Scientist: How does an antibody grip a mostly helical surface where lysines, arginines and glutamates surround a few nonpolar side chains? That is the problem at this site on the divalent cation tolerance protein from Dokdonia.

The target is: MMLLNVVAHSAAQAREITIYLLENKFVAQASIGEKELYELNSDHELQGSKQYVIKGISKALLFDTINKKLRKKYQKRMPTLFAEPLIYMDFEQNKEFLERIVKV

The starting Fv, numbered sequentially along each chain, is: VH: EVKLLESGGGLVQPGGSQKLSCAASGFKIEDYDMSWVRQAPGKGLEWIGEILPDDSDTNYTPSLKDKFIISRDNAKNTLYLQMSKVRSEDTALYYCARQIFTYLAYWGQGTTLTVSS VL: DIVMTQAAFSNPVTLGTSASISCRSSKSVEDDDGFNSLYWYLQKPGQSPQLLIYQLSKLHSGVPDRFSSSGSGTDFTLRISRVEAEDVGVYYCAQDIEEPYTFGGGTKLEIK

Here is the predicted structure of the unmutated complex.
Amino acid sequence: MMLLNVVAHSAAQAREITIYLLENKFVAQASIGEKELYELNSDHELQGSKQYVIKGISKALLFDTINKKLRKKYQKRMPTLFAEPLIYMDFEQNKEFLERIVKV
Amino acid sequence: EVKLLESGGGLVQPGGSQKLSCAASGFKIEDYDMSWVRQAPGKGLEWIGEILPDDSDTNYTPSLKDKFIISRDNAKNTLYLQMSKVRSEDTALYYCARQIFTYLAYWGQGTTLTVSS
Amino acid sequence: DIVMTQAAFSNPVTLGTSASISCRSSKSVEDDDGFNSLYWYLQKPGQSPQLLIYQLSKLHSGVPDRFSSSGSGTDFTLRISRVEAEDVGVYYCAQDIEEPYTFGGGTKLEIK
Repeated sequence: MMLLNVVAHSAAQAREITIYLLENKFVAQASIGEKELYELNSDHELQGSKQYVIKGISKALLFDTINKKLRKKYQKRMPTLFAEPLIYMDFEQNKEFLERIVKV
Repeated sequence: EVKLLESGGGLVQPGGSQKLSCAASGFKIEDYDMSWVRQAPGKGLEWIGEILPDDSDTNYTPSLKDKFIISRDNAKNTLYLQMSKVRSEDTALYYCARQIFTYLAYWGQGTTLTVSS
Repeated sequence: DIVMTQAAFSNPVTLGTSASISCRSSKSVEDDDGFNSLYWYLQKPGQSPQLLIYQLSKLHSGVPDRFSSSGSGTDFTLRISRVEAEDVGVYYCAQDIEEPYTFGGGTKLEIK
């Protein structure tokens, strides 16, 4: 199992991607979080911006498929995409989540 | 609730120009891929093209690329189809549609363009 | 461009029986992962098109489960079990595996 991470450029993109992932059963569930990204500008002042982070529970074997689908759709507007391994899960939840994700 | 309303159809002379409008409500048009699709009388559906979010990049059916310009006005939440040098085969019912990802899931009621002979 | 081919008419059907509508593509609409980029739309008389089925076999929200779709690569079939009077209209298949997105010519479903 993997925890899919998608850092969207806007709230609208995050919502669209989340709907897409859920409708295609590429994720069992997903959350959208807002985070502040901080960088130093050319004047060495701290500059913050919003990030919209989707986290979805999925199967690791689906990562390449999801990557291709999002890249084809978004091209220049491709969100940041990566995954984290889920080492352990509750055994009942693991069973339920696998049933809600498309078979590979 | 997502709603799309086309307007600006009517009678146009051959060689003329026309601009169709699609008023959107329930969402910000700037955030989604939007398409134009037409249907000639007694014929099937033909995808004209789309406009993307952000850069306002456009894609067109190649045979229509030089005749049609898709644009939007984010302040008015309105999509446009500019047509030039219209001919009788451009007589059709013109729809706008909002994509969910790549699917044409939301359609307007259409507006009819008639090119007089 | 990918050409989508449909017969213009289905055989007229009796209410409550099943109907089948065929679609063929000039090129495979299956991606490298086995997903088919095939869609079905219904245009009821005097109405705009509505999405019925996306990605070959998935029902759009609000579509009854008496609609189904199957096939692979280049040959596809929409099936309607227990046809109702409200199912009358023109059924279009469509592809979005590559631009331009293309529709079939439409198949008119008629009731006896």

Colleague: Every structure and binding outcome here is a computer prediction, with nothing measured. The starting design has no reliably modelled position on the target.

Scientist: Tell me whether heavy P53D/F101L with light I97D affects binding.

Colleague: It seems to: predicted binding weakens. Neither design docks convincingly, so contacts cannot explain it. The start remains the running best.

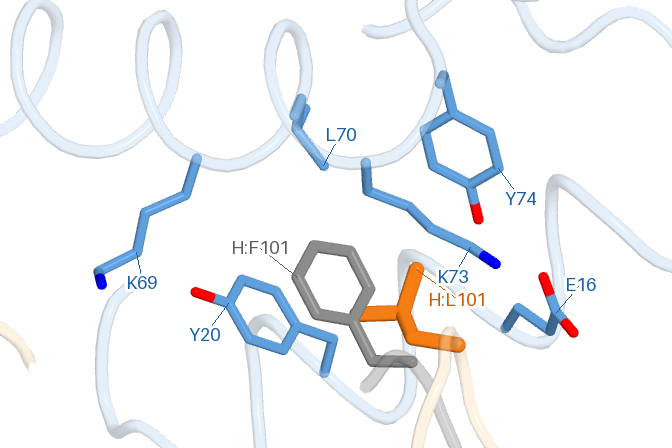
Heavy F101L is shown near target Y20, L70 and Y74, with the old side chain gray, the new one orange and target residues blue. Throughout, dashed lines are the polar contacts of just the one model drawn; the discussion ignores those that don't recur across predictions.

Scientist: Does heavy P53L/I100L strengthen or weaken the complex?

Colleague: It strengthens the predicted complex, and both substitutions carry forward. A pose emerges, with heavy L53 in CDR-H2 against target A12 and Q13, and heavy L100 in CDR-H3 against target I19. Either leucine may help by burying nonpolar surface.

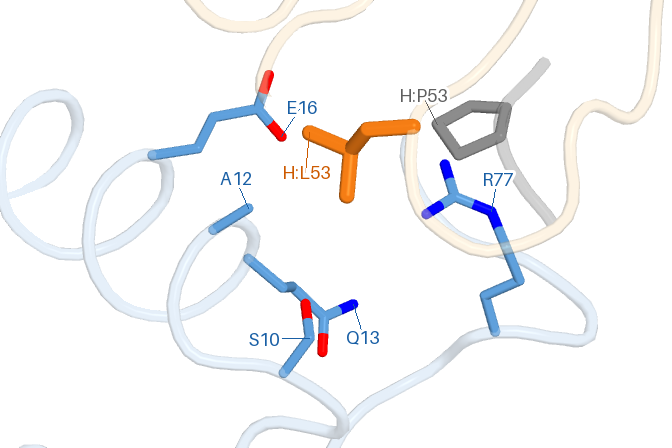
Heavy P53L is shown near target A12, Q13 and R77.

Scientist: Is binding diminished with heavy L53V/F101P and light D33N?

Colleague: Yes, predicted binding falls sharply, and the pose becomes uncertain. In the running best, heavy F101 nestles among target E16, Y20, L70, K73 and Y74, its backbone hydrogen-bonding to K73. Proline removes the aromatic ring and constrains the backbone. Light D33N also removes a charge paired with target K68, so several losses could contribute.

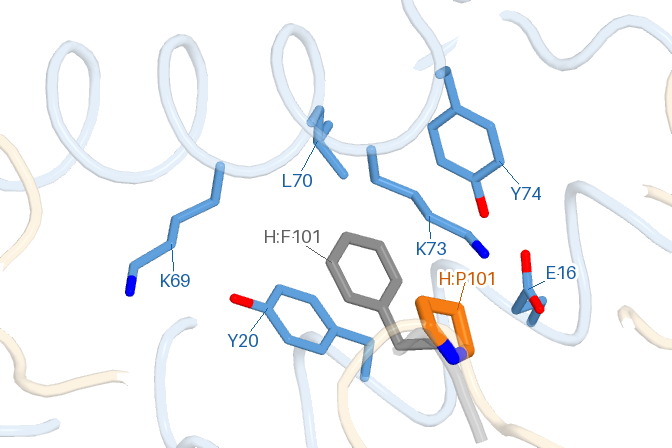
Heavy F101P is overlaid on the earlier pose near target Y20, K73 and Y74.

Scientist: Tell me whether heavy Y32D with light D32N changes binding.

Colleague: It seems to: modelled binding is far weaker, with no dependable pose. Beforehand, heavy Y32 only grazes target R15, and light D32 only grazes target K68. Such slight contacts don't explain the drop.

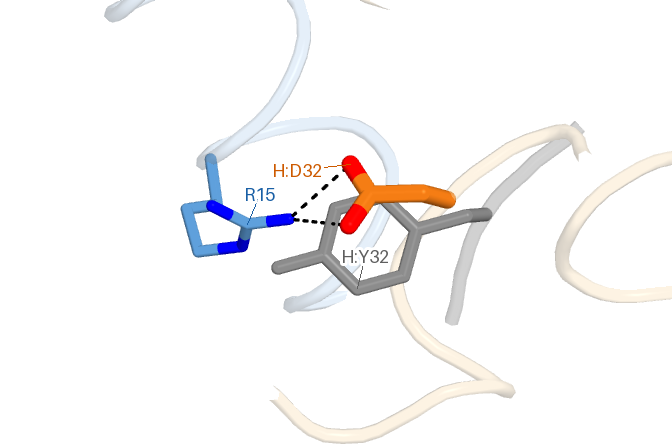
Heavy Y32D is shown beside target R15.

Scientist: Does heavy F101E with light F35R/I97D strengthen or weaken the complex?

Colleague: It greatly weakens the computed complex, leaving no clear placement. Light F35 in CDR-L1 normally rests on target F26, T65 and K69, while light I97 bonds through its backbone to target K72. Three nonpolar side chains become charged, and burying charge where the two rings sit is probably costly.

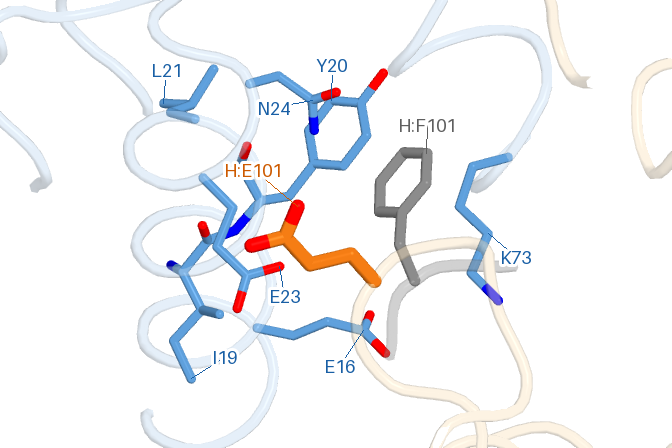
Heavy F101E is overlaid on the earlier pose near target E16, Y20 and E23.

Scientist: Is binding diminished with heavy F101D/Y103G and light D32N?

Colleague: Yes, severely in the prediction, and no trustworthy pose remains. The variant gives up the heavy F101 ring and the heavy Y103 side chain, which hydrogen-bonds to target E23. Glycine may also loosen CDR-H3, though no single cause is isolated.

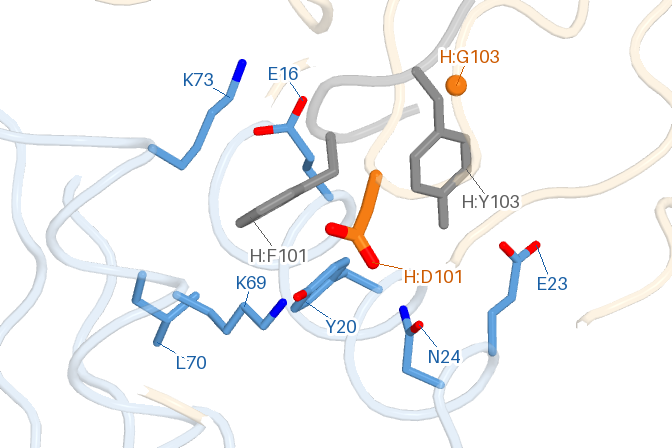
Heavy F101D/Y103G is overlaid on the earlier pose near target Y20, E23 and K73.

Scientist: Tell me whether heavy T102N/Y103R affects binding.

Colleague: It seems to: predicted binding improves, making this the running best. Heavy N102 hydrogen-bonds to target K73, which threonine simply leans on. Heavy R103 replaces tyrosine's hydrogen bond to target E23 with a salt bridge. Together these apparently outweigh losing heavy L100's contact with target I19 and heavy F101's backbone bond to target K73.

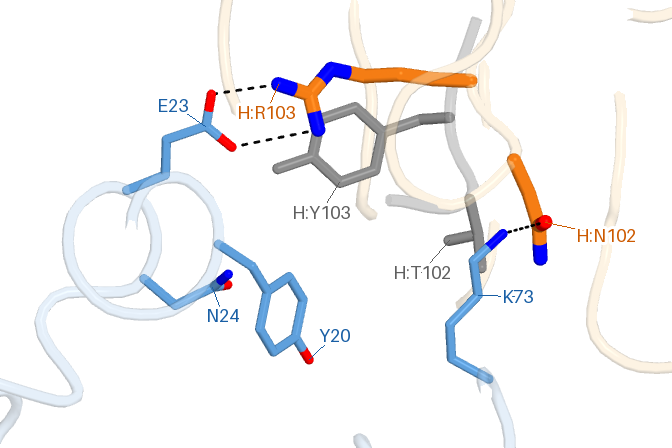
Heavy T102N/Y103R is shown near target E23 and K73.

Scientist: Does heavy Y32E/L53Q strengthen or weaken the complex?

Colleague: It weakens the modelled complex. Heavy Y32 in CDR-H1 by now hydrogen-bonds to target R15, whereas glutamate finds no lasting partner despite its complementary charge. Heavy Q53 trades leucine's contact with target Q13 for a hydrogen bond to target E16 and packing against target R77, apparently without making up the difference.

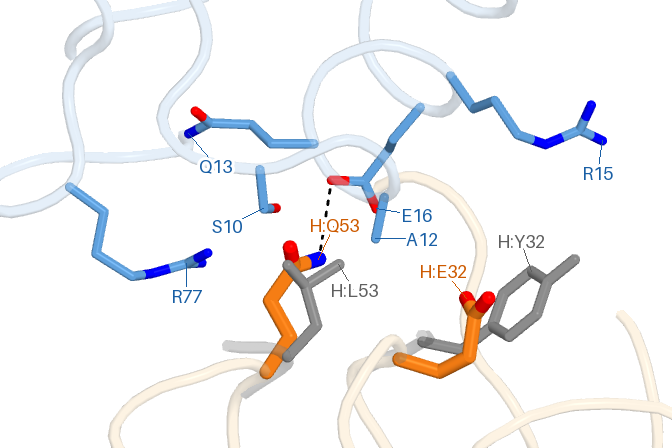
Heavy Y32E/L53Q is shown near target R15, E16 and R77.

Scientist: Is binding diminished with heavy D33N/L53F and light D31Y?

Colleague: Yes, it is predicted to be much weaker, with the pose unresolved. Two salt bridges lose their acids: heavy D33 to target K73, and light D31 to target K69. That plausibly hurts, although the bulkier heavy F53 could also fit poorly beside target Q13.

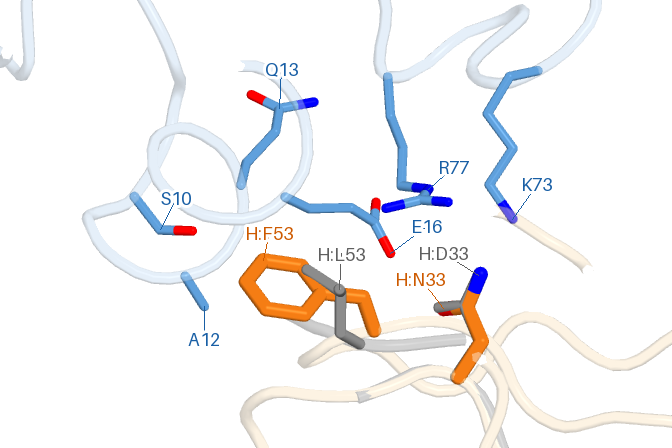
Heavy D33N/L53F is overlaid on the earlier pose near target Q13, E16 and K73.

Scientist: Tell me whether light I97F affects binding.

Colleague: It seems to: computed binding improves, and the substitution is kept. In CDR-L3, isoleucine at this stage only brushes target K72, while phenylalanine makes a backbone hydrogen bond to it. The ring may help indirectly, by positioning the loop.

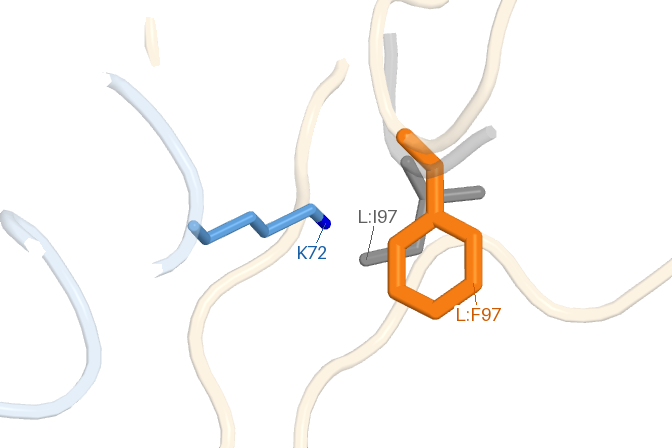
Light I97F is shown beside target K72.

Scientist: Does heavy D33W/L53I strengthen or weaken the complex?

Colleague: It weakens it, by prediction. Heavy W33 lies against target K73 and Y74, relieving aspartate's repulsion with target E16 but sacrificing the K73 salt bridge. Heavy I53 touches target A12 and Q13, and target R77 exchanges packing with heavy L52 for salt bridges to heavy D54 and D55. The lost lysine pairing may matter more than these gains.

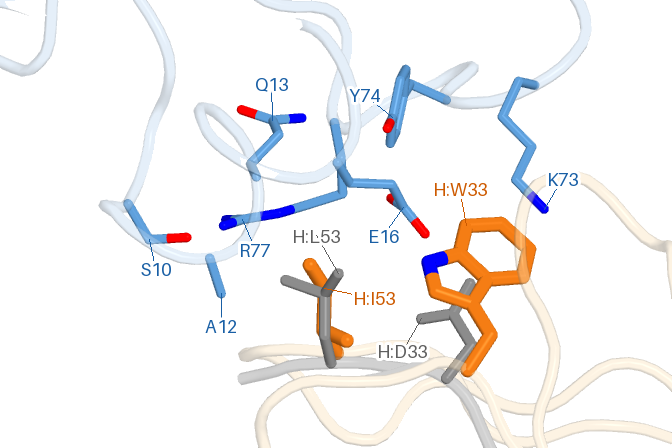
Heavy D33W/L53I is shown near target Q13, K73 and Y74.

Scientist: Is binding diminished with heavy L53D and light L56G?

Colleague: No, predicted binding is about the same, and the running best stands. Heavy D53 leaves target Q13 to form a salt bridge with target R77, while heavy D54 loses its hydrogen bond to target S10. Gains and losses may cancel. Light position 56 makes no sustained contact either way.

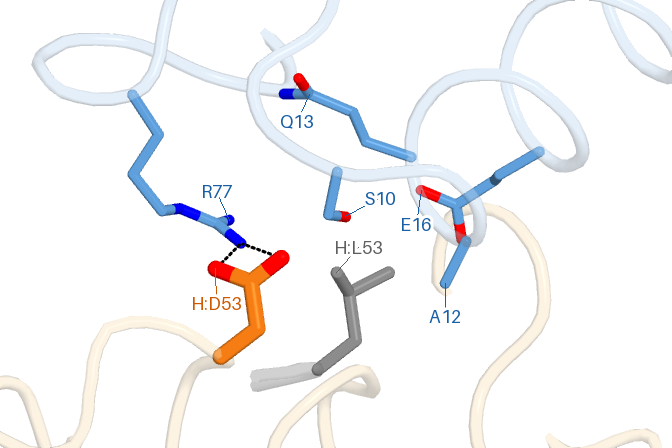
Heavy L53D is shown near target S10, Q13 and R77.

Scientist: Tell me whether heavy L53D/D54R with light F97W affects binding.

Colleague: It seems to: modelled binding improves, and all three carry forward. Heavy D53 pairs with target R77 and hydrogen-bonds to target H9. Heavy R54 lies against that histidine, replacing aspartate's bond to target S10. Light W97 keeps the backbone bond to target K72 and adds packing against it. The repulsion between heavy D33 and target E16 also eases, so the credit belongs to the combination.

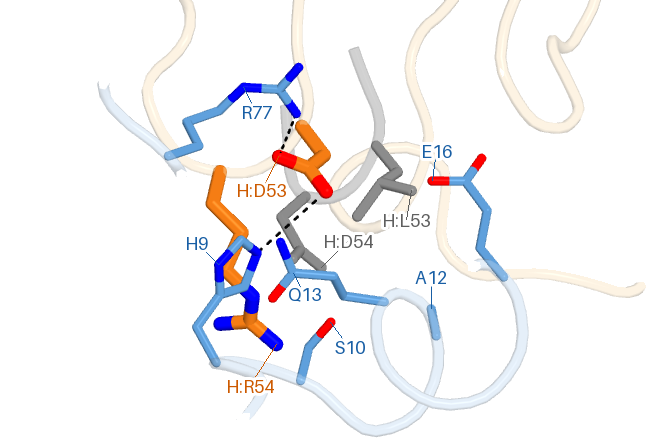
Heavy L53D/D54R is shown near target H9, S10 and R77.

Scientist: Does light W97F/Y101F strengthen or weaken the complex?

Colleague: It does neither appreciably in the prediction, so the running best stays. Light F97 retains the backbone bond to target K72, suggesting tryptophan's extra packing adds little. Neither residue at light position 101 steadily engages the target.

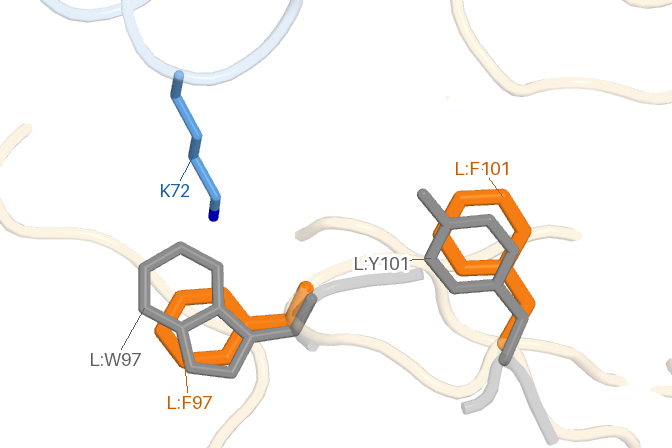
Light W97F/Y101F is shown with target K72.

Scientist: Is binding diminished in the light D33I variant?

Colleague: Yes, computed binding is diminished. Light D33 in CDR-L1 bridges target K68 and K69, whereas isoleucine rests against target T65. Light D32 picks up target K68, but light F35 loses contact with target K69. This lone substitution suggests that an acid suits the lysine pair better than a hydrocarbon does.

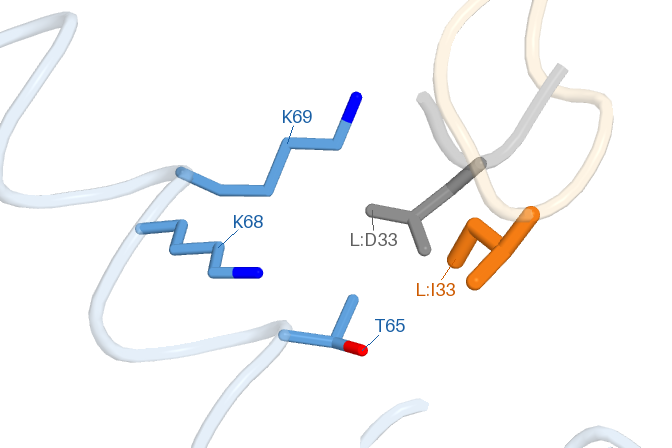
Light D33I is shown near target T65, K68 and K69.

Scientist: Which design comes out best overall?

Colleague: The one carrying heavy P53D/D54R/I100L/T102N/Y103R and light I97W. Its predicted binding is far better than the start's, with moderate confidence in the interface.

Its sequence is: VH: EVKLLESGGGLVQPGGSQKLSCAASGFKIEDYDMSWVRQAPGKGLEWIGEILDRDSDTNYTPSLKDKFIISRDNAKNTLYLQMSKVRSEDTALYYCARQLFNRLAYWGQGTTLTVSS VL: DIVMTQAAFSNPVTLGTSASISCRSSKSVEDDDGFNSLYWYLQKPGQSPQLLIYQLSKLHSGVPDRFSSSGSGTDFTLRISRVEAEDVGVYYCAQDWEEPYTFGGGTKLEIK

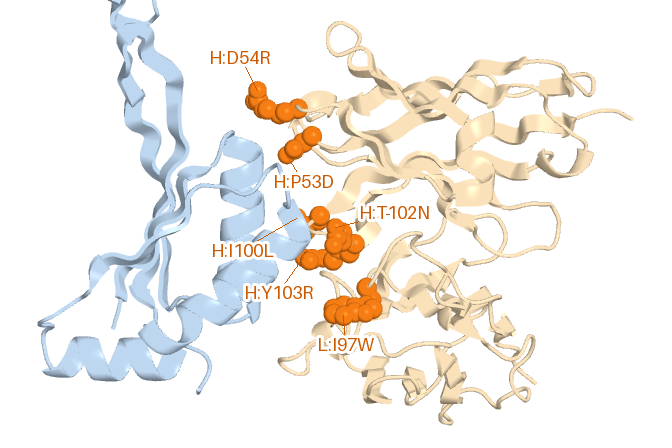
The final complex shows the target in pale blue and the binder in pale orange, with side chains that differ from the start as orange spheres.

Scientist: What does this target want from a binder?

Colleague: The predictions favor aromatic packing surrounded by matched charges. Heavy F101 sits among target Y20, L70 and Y74, and light F35 meets target F26. Aspartates at light 31 and 33 face the target's K68 and K69 patch, while those at heavy 33 and 53 face its K73 and R77 patch. Heavy N102 and R103 are favored together, engaging target K73 and E23. Light 97 does well with phenylalanine or tryptophan beside target K72, whereas heavy D53 appears in an improved variant only alongside heavy R54 and light W97.

The predictions disfavor replacing the central rings or heavy Y32 with charged residues, and removing the acids that pair with lysines. Of those warnings, only the one for light D33 rests on a single substitution; the others are inferred from combinations.